Nanobody variants against a Bradyrhizobium DUF6894 protein

The target was a DUF6894 domain-containing protein from Bradyrhizobium, and the sequence used may represent just one domain of it. Its site spanned strands, neighbouring loops and a helical face, mixing hydrophobic side chains with many acidic ones.

Target sequence: MPRYYFDLRDDTGVALDEEGLELASSRAVQAEAAKSVADMARDAIVSAPAAGGRQSMAIDVRDARGPVMQVNFSFAIETFRTPSTSRDH

Starting nanobody, a 120-residue VHH: ELQLVESGGGLVQAGGSLTVSCAASGDLSDGYRLGWSRQAPGKERELVAEIRYGRYKSRADTVKGRFTISRDNAKNTLYLQMNSLKPEDTAMYYCAARRLTRHLEIEEHWGQGTQVTVSG

Folding the sequences together gives this model.
Amino acid sequence: MPRYYFDLRDDTGVALDEEGLELASSRAVQAEAAKSVADMARDAIVSAPAAGGRQSMAIDVRDARGPVMQVNFSFAIETFRTPSTSRDH
Amino acid sequence: ELQLVESGGGLVQAGGSLTVSCAASGDLSDGYRLGWSRQAPGKERELVAEIRYGRYKSRADTVKGRFTISRDNAKNTLYLQMNSLKPEDTAMYYCAARRLTRHLEIEEHWGQGTQVTVSG
């Protein structure tokens, strides 16, 4: 089975997948990338500052021959009312 | 109550090698973002190397090719192997673990550090 590597990319840089996974289908590759991007997205959204701008992240999938696909995710938080955490004047 | 204890620091000659260790008092699950940071006198703390989601590794450009982060799940221990050491690597080295709890709160733990001193 081919071995695929799933590198994490965000605003702090790139974290390399040095182990990789042996996967038999493009559906399996896409599913693995989806799991990874979902973890990144959840963590980034929870940690995002209220006044933060757009943030982007990606999973870069590669094999022995080079790049295979990239799964992109971006988000922005738009605040219409300040959450009840502190009072500003 | 996750506690992190660094060890293995010391004095080493330039060009030498040293491994520092971080023992955890609780389970280090794959949910932790595990890393080593360092702080030299008069400087800000900087991230040196990191493992995300138990698998994905990154290193600062200043240590790329020289430092390797790893962990031993059986021993619940994080390692930083430092090769080709330079006087500029002299710093207090800190182990850290960060995760998002199931209640969606940020949980962050730091050790007290281990000193690495590289003499020319």
């Amino acid at each position: 089975m081919p071995r695929y590597y799933f590198d994490l990319r965000d605003d702090t840089g790139v974290a390399l997948d040095e182990e990789g996974l042996e996967l038999a289908s493009s559906r399996a590759v896409q599913a693995e990338a989806a799991k990874s991007v979902a973890d990144m997205a959840r963590d980034a959204i929870v940690s995002a500052p209220a006044a933060g701008g757009r943030q982007s992240m990606a999973i870069d999938v590669r094999d022995a021959r080079g790049p295979v696909m990239q799964v992109n995710f971006s988000f922005a938080i738009e605040t219409f009312r300040t959450p009840s955490t502190s009072r500003d004047h | 109550e996750l506690q992190l204890v660094e060890s293995g620091g010391g004095l080493v000659q330039a060009g030498g090698s040293l491994t520092v260790s971080c023992a955890a008092s609780g389970d280090l699950s794959d949910g932790y973002r595990l890393g080593w940071s360092r702080q030299a006198p008069g400087k800000e703390r900087e991230l040196v190397a990191e493992i995300r989601y138990g698998r994905y590794k990154s290193r600062a450009d200043t240590v790329k090719g020289r430092f390797t982060i790893s962990r031993d799940n059986a021993k619940n221990t994080l390692y930083l192997q430092m090769n080709s050491l330079k006087p500029e690597d002299t710093a207090m080295y800190y182990c850290a673990a960060r995760r998002l709890t199931r209640h969606l709160e940020i949980e962050e733990h730091w050790g007290q550090g281990t000193q690495v001193t590289v003499s020319g």

All structures and effects on binding were computed, so they are plausible estimates rather than measurements. Residues are numbered sequentially along each chain, not by an antibody scheme. Each mutant was made from and compared with the running best, initially the starting nanobody.

1. R52L+Y56D was predicted to be strongly deleterious. In the binder's CDR2, Arg52 had lain against target Leu8 and formed a salt bridge with Asp10, while Tyr56 had covered target Phe6, Leu8, Ala15 and Asp17 and hydrogen-bonded to Ser36. The mutant could not be placed reliably. Losing a charge pair and putting a carboxylate on a largely hydrophobic patch could both have contributed.

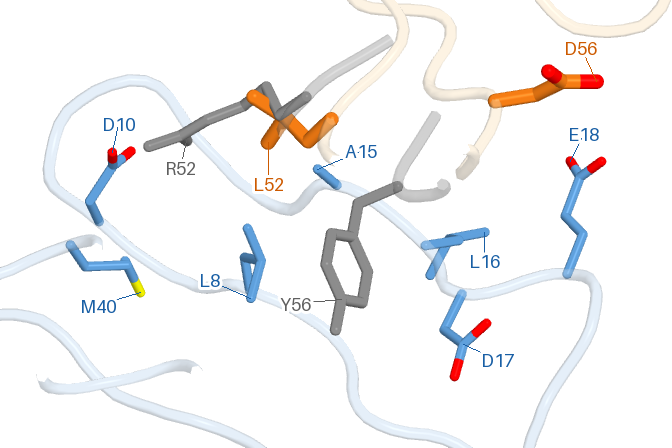
R52L+Y56D overlaid on the earlier pose near target Leu8, Asp10, Ala15 and Asp17, with old side chains gray, new ones orange and target residues blue. Throughout, dashed lines are the polar contacts of just the one model drawn; the discussion ignores those that don't recur across predictions.

2. R52L+K57M was predicted to be very harmful. Binder Lys57, also in CDR2, had made a backbone-to-backbone hydrogen bond with target Leu16 and a salt bridge with Glu18. Two positive charges facing target acids were thus removed together, which may explain why no dependable pose emerged.

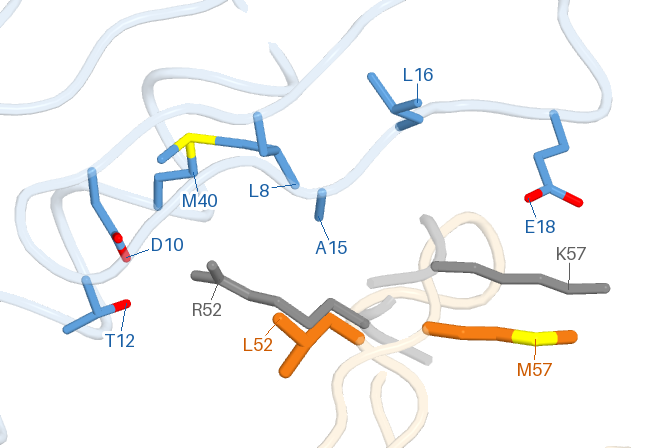
R52L+K57M with target Leu8, Asp10, Leu16 and Glu18.

3. For K57L alone, the prediction was strongly deleterious. The pose was again uncertain, although binder Arg52 remained. Leucine can still make backbone hydrogen bonds, so the likelier problems were its branched shape and its inability to pair with target Glu18.

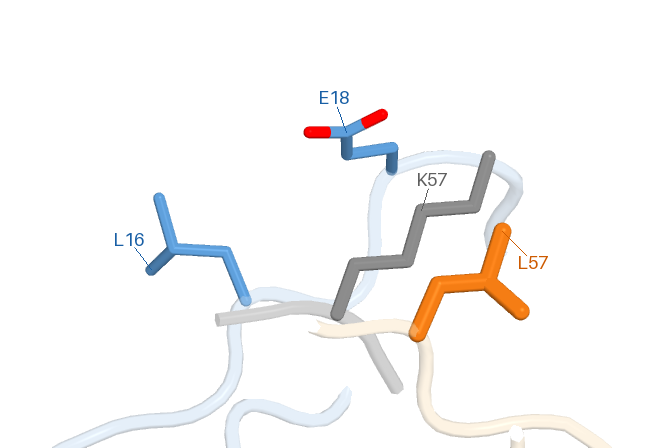
K57L beside target Leu16 and Glu18.

4. Y56F was predicted to be beneficial and became the running best. The ring kept its contacts with target Phe6, Leu8, Ala15 and Asp17, giving up the hydrogen bond to Ser36. That bond presumably did not repay the cost of stripping water from a hydroxyl in such nonpolar surroundings.

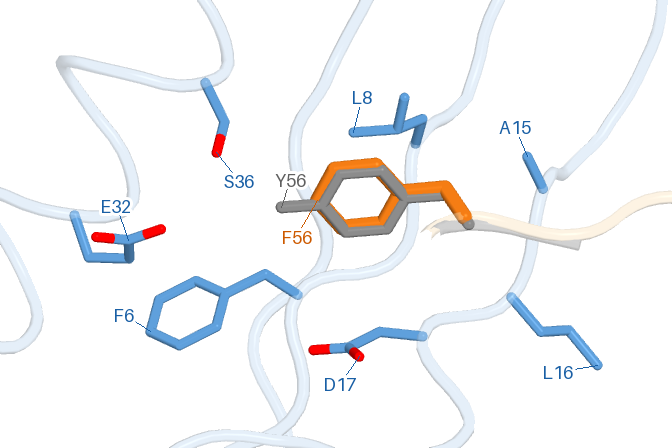
Y56F among target Phe6, Leu8, Ala15, Asp17 and Ser36.

5. Y32N+L100I was predicted to be helpful, and both replacements were carried forward. In the binder's CDR1, Tyr32 had made no consistent contact, whereas Asn32 hydrogen-bonded to Asp43 on the target helix. In CDR3, Ile100 rested on target Asp43 and Val46, as leucine had. The new bond was the visible difference, but a better fit of the beta-branched isoleucine could also have mattered.

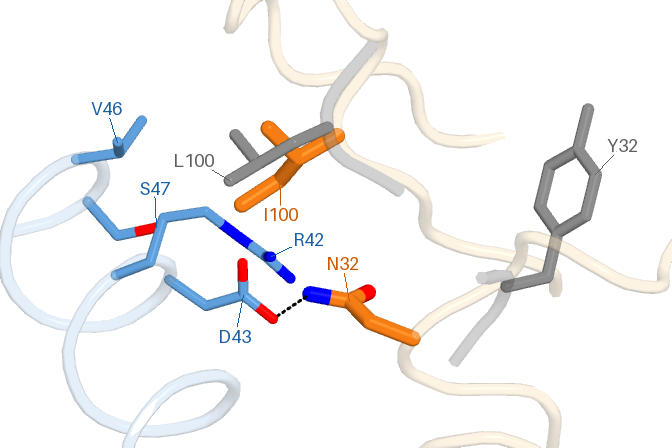
Y32N+L100I with target Arg42, Asp43, Val46 and Ser47.

6. F56Y+I100F came out as very harmful in the prediction. Binder Tyr56 regained its bond to target Ser36, and Phe100 still met target Asp43 and Val46, but binder Arg98 lost its hydrogen bond to target Ser47. The restored hydroxyl probably carried part of the cost, and the larger ring at position 100 may have disturbed CDR3.

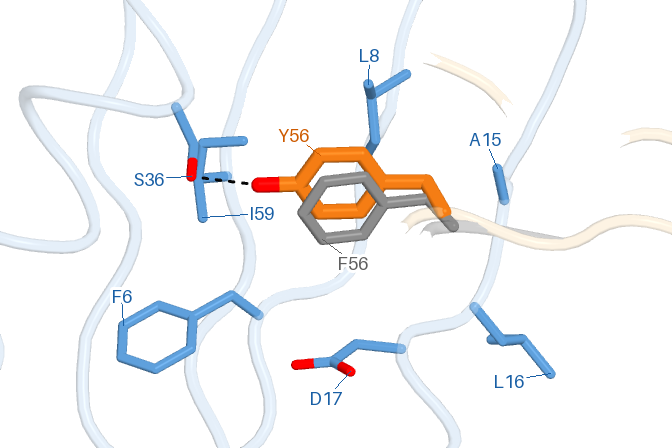
The F56Y replacement with target Phe6, Leu8, Ala15, Asp17 and Ser36.

7. N32D+L104G was predicted to be beneficial, making it the new running best. The contacts did not explain this. Binder Asp32 put a negative charge near target Asp43 in place of a hydrogen bond, Gly104 in CDR3 gave up most of leucine's contact with target Val46, and binder Arg98 lost its bond to target Ser47. Glycine might have relaxed the loop, but neither replacement was tested alone.

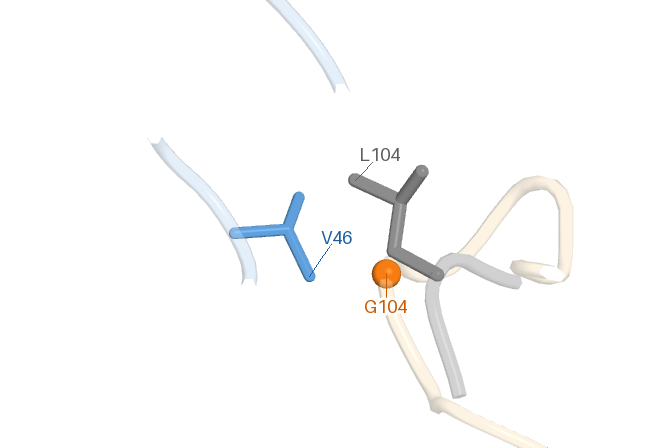
The L104G replacement beside target Val46.

8. F56Y on its own was predicted to be deleterious. The ring touched the same four target residues and recovered the bond to Ser36. This mirrored mutant 4 and supported the idea that the patch preferred a ring without a hydroxyl, even with a hydrogen-bond partner available.

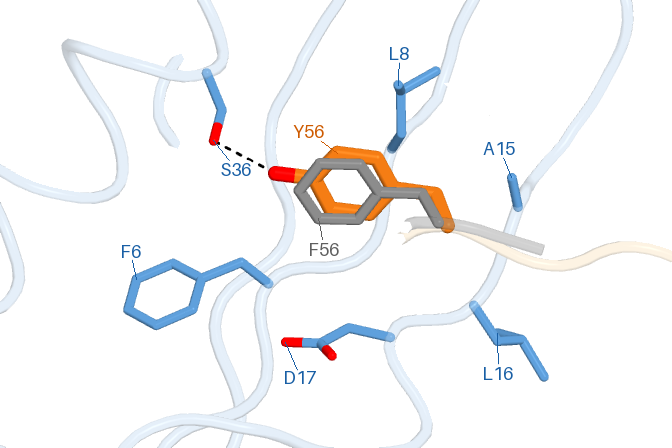
F56Y among target Phe6, Leu8, Ala15, Asp17 and Ser36.

9. With R52K+R55T, the predicted effect was severely harmful. Binder Lys52 still touched target Leu8 but did not pair with Asp10. Binder Arg55 had bridged to target Asp17 and Glu32; threonine lost both, although it kept contact with target Leu21, reached Phe6 and hydrogen-bonded to Ser36. Nearby, binder Tyr53 lost its bond to the backbone of target Asp39, and binder Phe56 left target Phe6. The new contacts, including a salt bridge from binder Arg59 to target Glu19, apparently could not compensate.

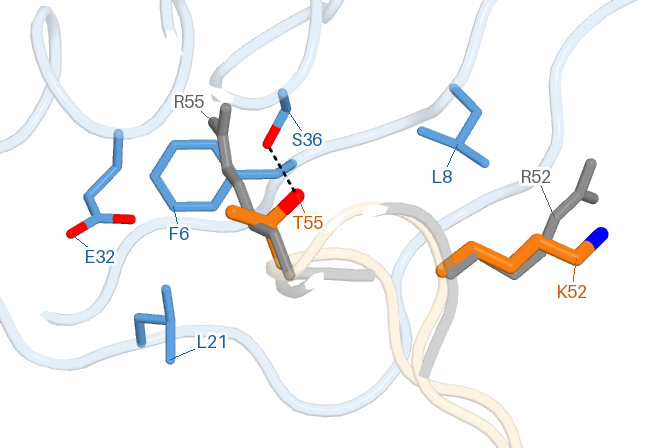
R52K+R55T, with the earlier binder overlaid on the new pose, near target Phe6, Leu8, Leu21, Glu32 and Ser36.

10. K57M was predicted to be harmful. Methionine preserved the backbone bond to target Leu16 and lay against Glu18, but could not form the salt bridge. Because it resembles lysine in length and flexibility, this was the clearest suggestion that the charge itself mattered.

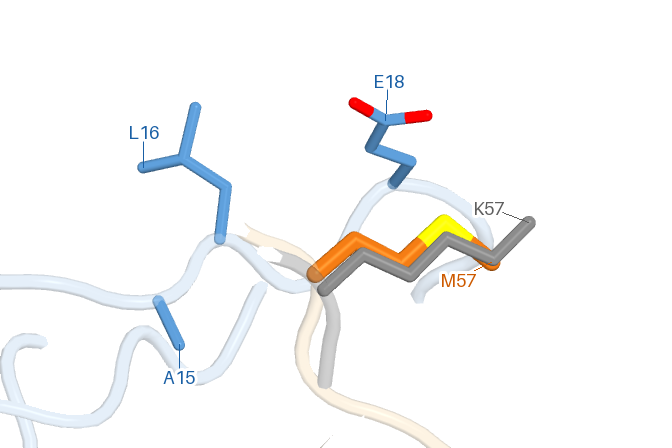
K57M with target Ala15, Leu16 and Glu18.

11. S58D+R59K was predicted to be highly deleterious. Binder Ser58 had sat against target Ala15, where aspartate found no lasting contact, and Lys59 only grazed target Glu18, with which arginine had formed a salt bridge. Binder Tyr53 also lost target Leu8 and its bond to Asp39, while binder Arg55 lost its bridge to target Asp17. An added acid near an acidic surface, a shorter cation, or both may have unsettled CDR2.

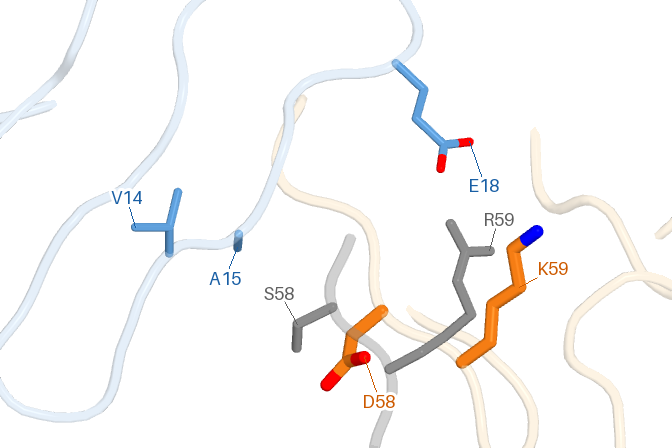
S58D+R59K with target Val14, Ala15 and Glu18.

12. The prediction for F56E+I100Y was very harmful. With no trustworthy pose, the new contacts could not be read. Glutamate replaced the ring that had covered target Phe6, Leu8 and Ala15 beside Asp17, a likely mismatch recalling mutant 1. Tyrosine also added bulk where binder Ile100 had met target Asp43.

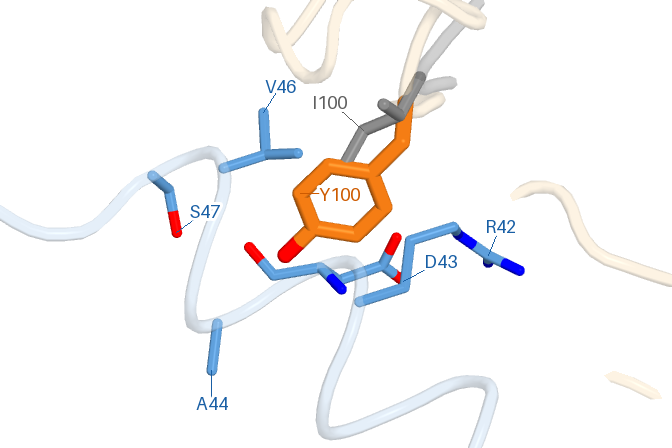
The I100Y replacement overlaid on the earlier pose, near target Arg42, Asp43, Val46 and Ser47.

13. R55K+K57W was predicted to be strongly deleterious. The binder's placement was uncertain here too. Lysine retained the charge at binder position 55 but lacked the broad guanidinium group that had engaged both target Asp17 and Glu32, while tryptophan put a large neutral ring where lysine had paired with target Glu18. Either could have been costly.

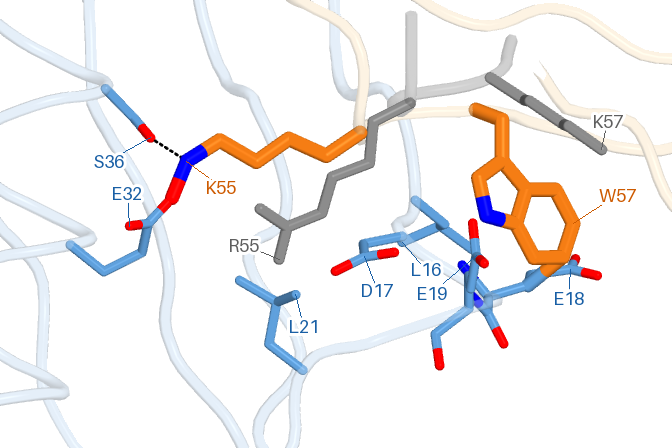
R55K+K57W with target Leu16, Asp17, Glu18, Leu21 and Glu32.

14. R52K+H103S had a markedly harmful predicted effect. Binder position 103, in CDR3, made no persistent contact before or after, whereas Lys52 lost arginine's hold on target Leu8 and Asp10. The pose shifted, taking binder Phe56 off target Ala15 and Asp17, although new salt bridges formed elsewhere. Together with mutant 9, this suggested that positive charge alone was insufficient at position 52, though R52K was never isolated.

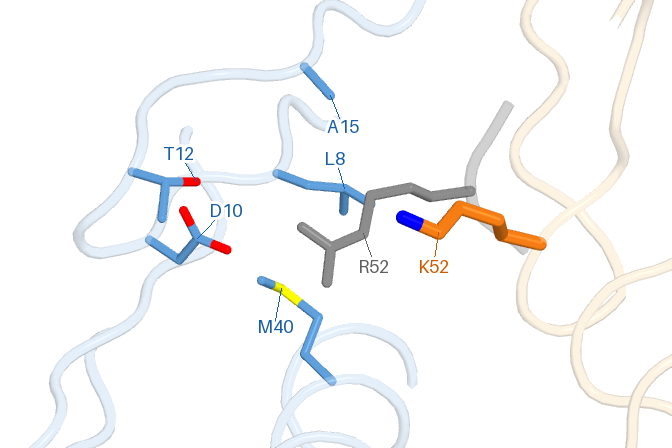
The R52K replacement with target Leu8, Asp10, Thr12, Ala15 and Met40.

15. I100P+I106Y was predicted to be severely deleterious. In the binder's CDR3, Pro100 lost contact with target Asp43. Binder Ile106 had touched target Ser47, whereas Tyr106 lay against target Asp43 and hydrogen-bonded to it. Binder Tyr53 again lost its bond to the backbone of target Asp39. Proline's restricted backbone or tyrosine's bulk may have altered how the loop met the helix.

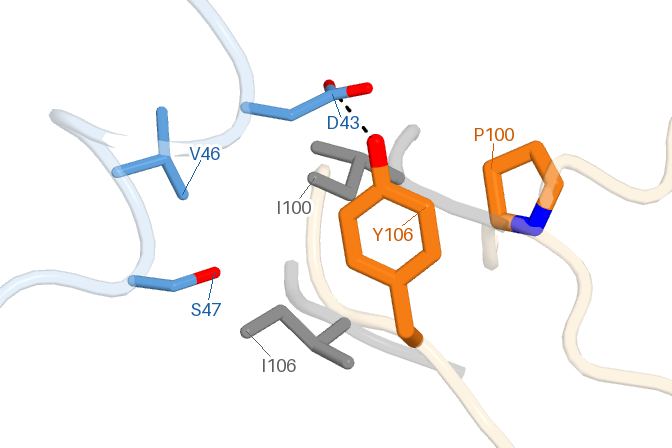
I100P+I106Y with target Asp43, Val46 and Ser47.

16. S58T+G104R was predicted to be harmful. Binder Thr58 exchanged contact with target Ala15 for a hydrogen bond to the Val14 backbone, binder Arg104 leaned on target Val46, and binder Asp32 no longer sat close to target Asp43. These changes looked mostly favorable and left the outcome unexplained, though it was compatible with a preference for glycine at position 104.

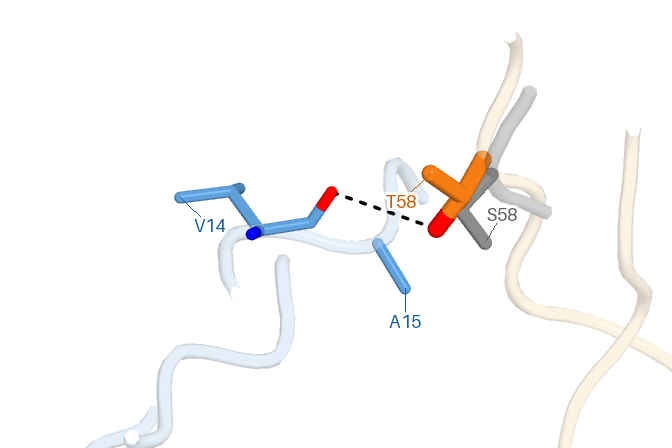
The S58T replacement beside target Val14 and Ala15.

The best design overall was mutant 7, which differed from the start by Y32D+Y56F+L100I+L104G. It was predicted to be far better than the starting nanobody, and its interface was modelled with confidence.

Final sequence: ELQLVESGGGLVQAGGSLTVSCAASGDLSDGDRLGWSRQAPGKERELVAEIRYGRFKSRADTVKGRFTISRDNAKNTLYLQMNSLKPEDTAMYYCAARRITRHGEIEEHWGQGTQVTVSG

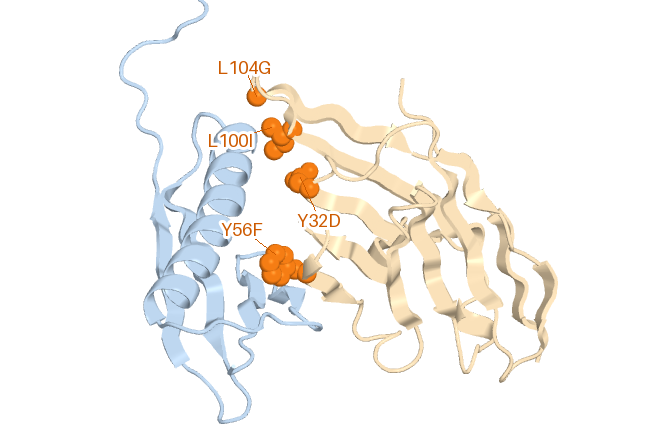
The whole final complex, with the target pale blue, the binder pale orange and side chains that differ from the start as orange spheres.

The predictions favored a binder whose CDR2 carried the interface, with an aromatic centre surrounded by positive charges. Binder Phe56 suited the target's Phe6, Leu8 and Ala15 patch better than tyrosine in two direct comparisons. Binder Tyr53, never varied, spanned target Leu8 and the helix at Asp39, Met40 and Asp43. Around them, binder Arg52 paired with target Asp10, Arg55 with target Asp17 and Glu32, and Lys57 and Arg59 with target Glu18, while the Lys57 backbone bonded to target Leu16.

Elsewhere on the binder, the favored combination was a small Ser58, aliphatic Ile100 and Ile106 against the helix, and Gly104 together with Asp32, all on evidence from paired replacements. The clearest things to avoid were a hydroxyl on the ring at 56 and an uncharged residue at 57. Double mutants also argued against replacing the CDR2 arginines, even with lysine, against acids at 56 or 58, and against aromatics or proline at 100.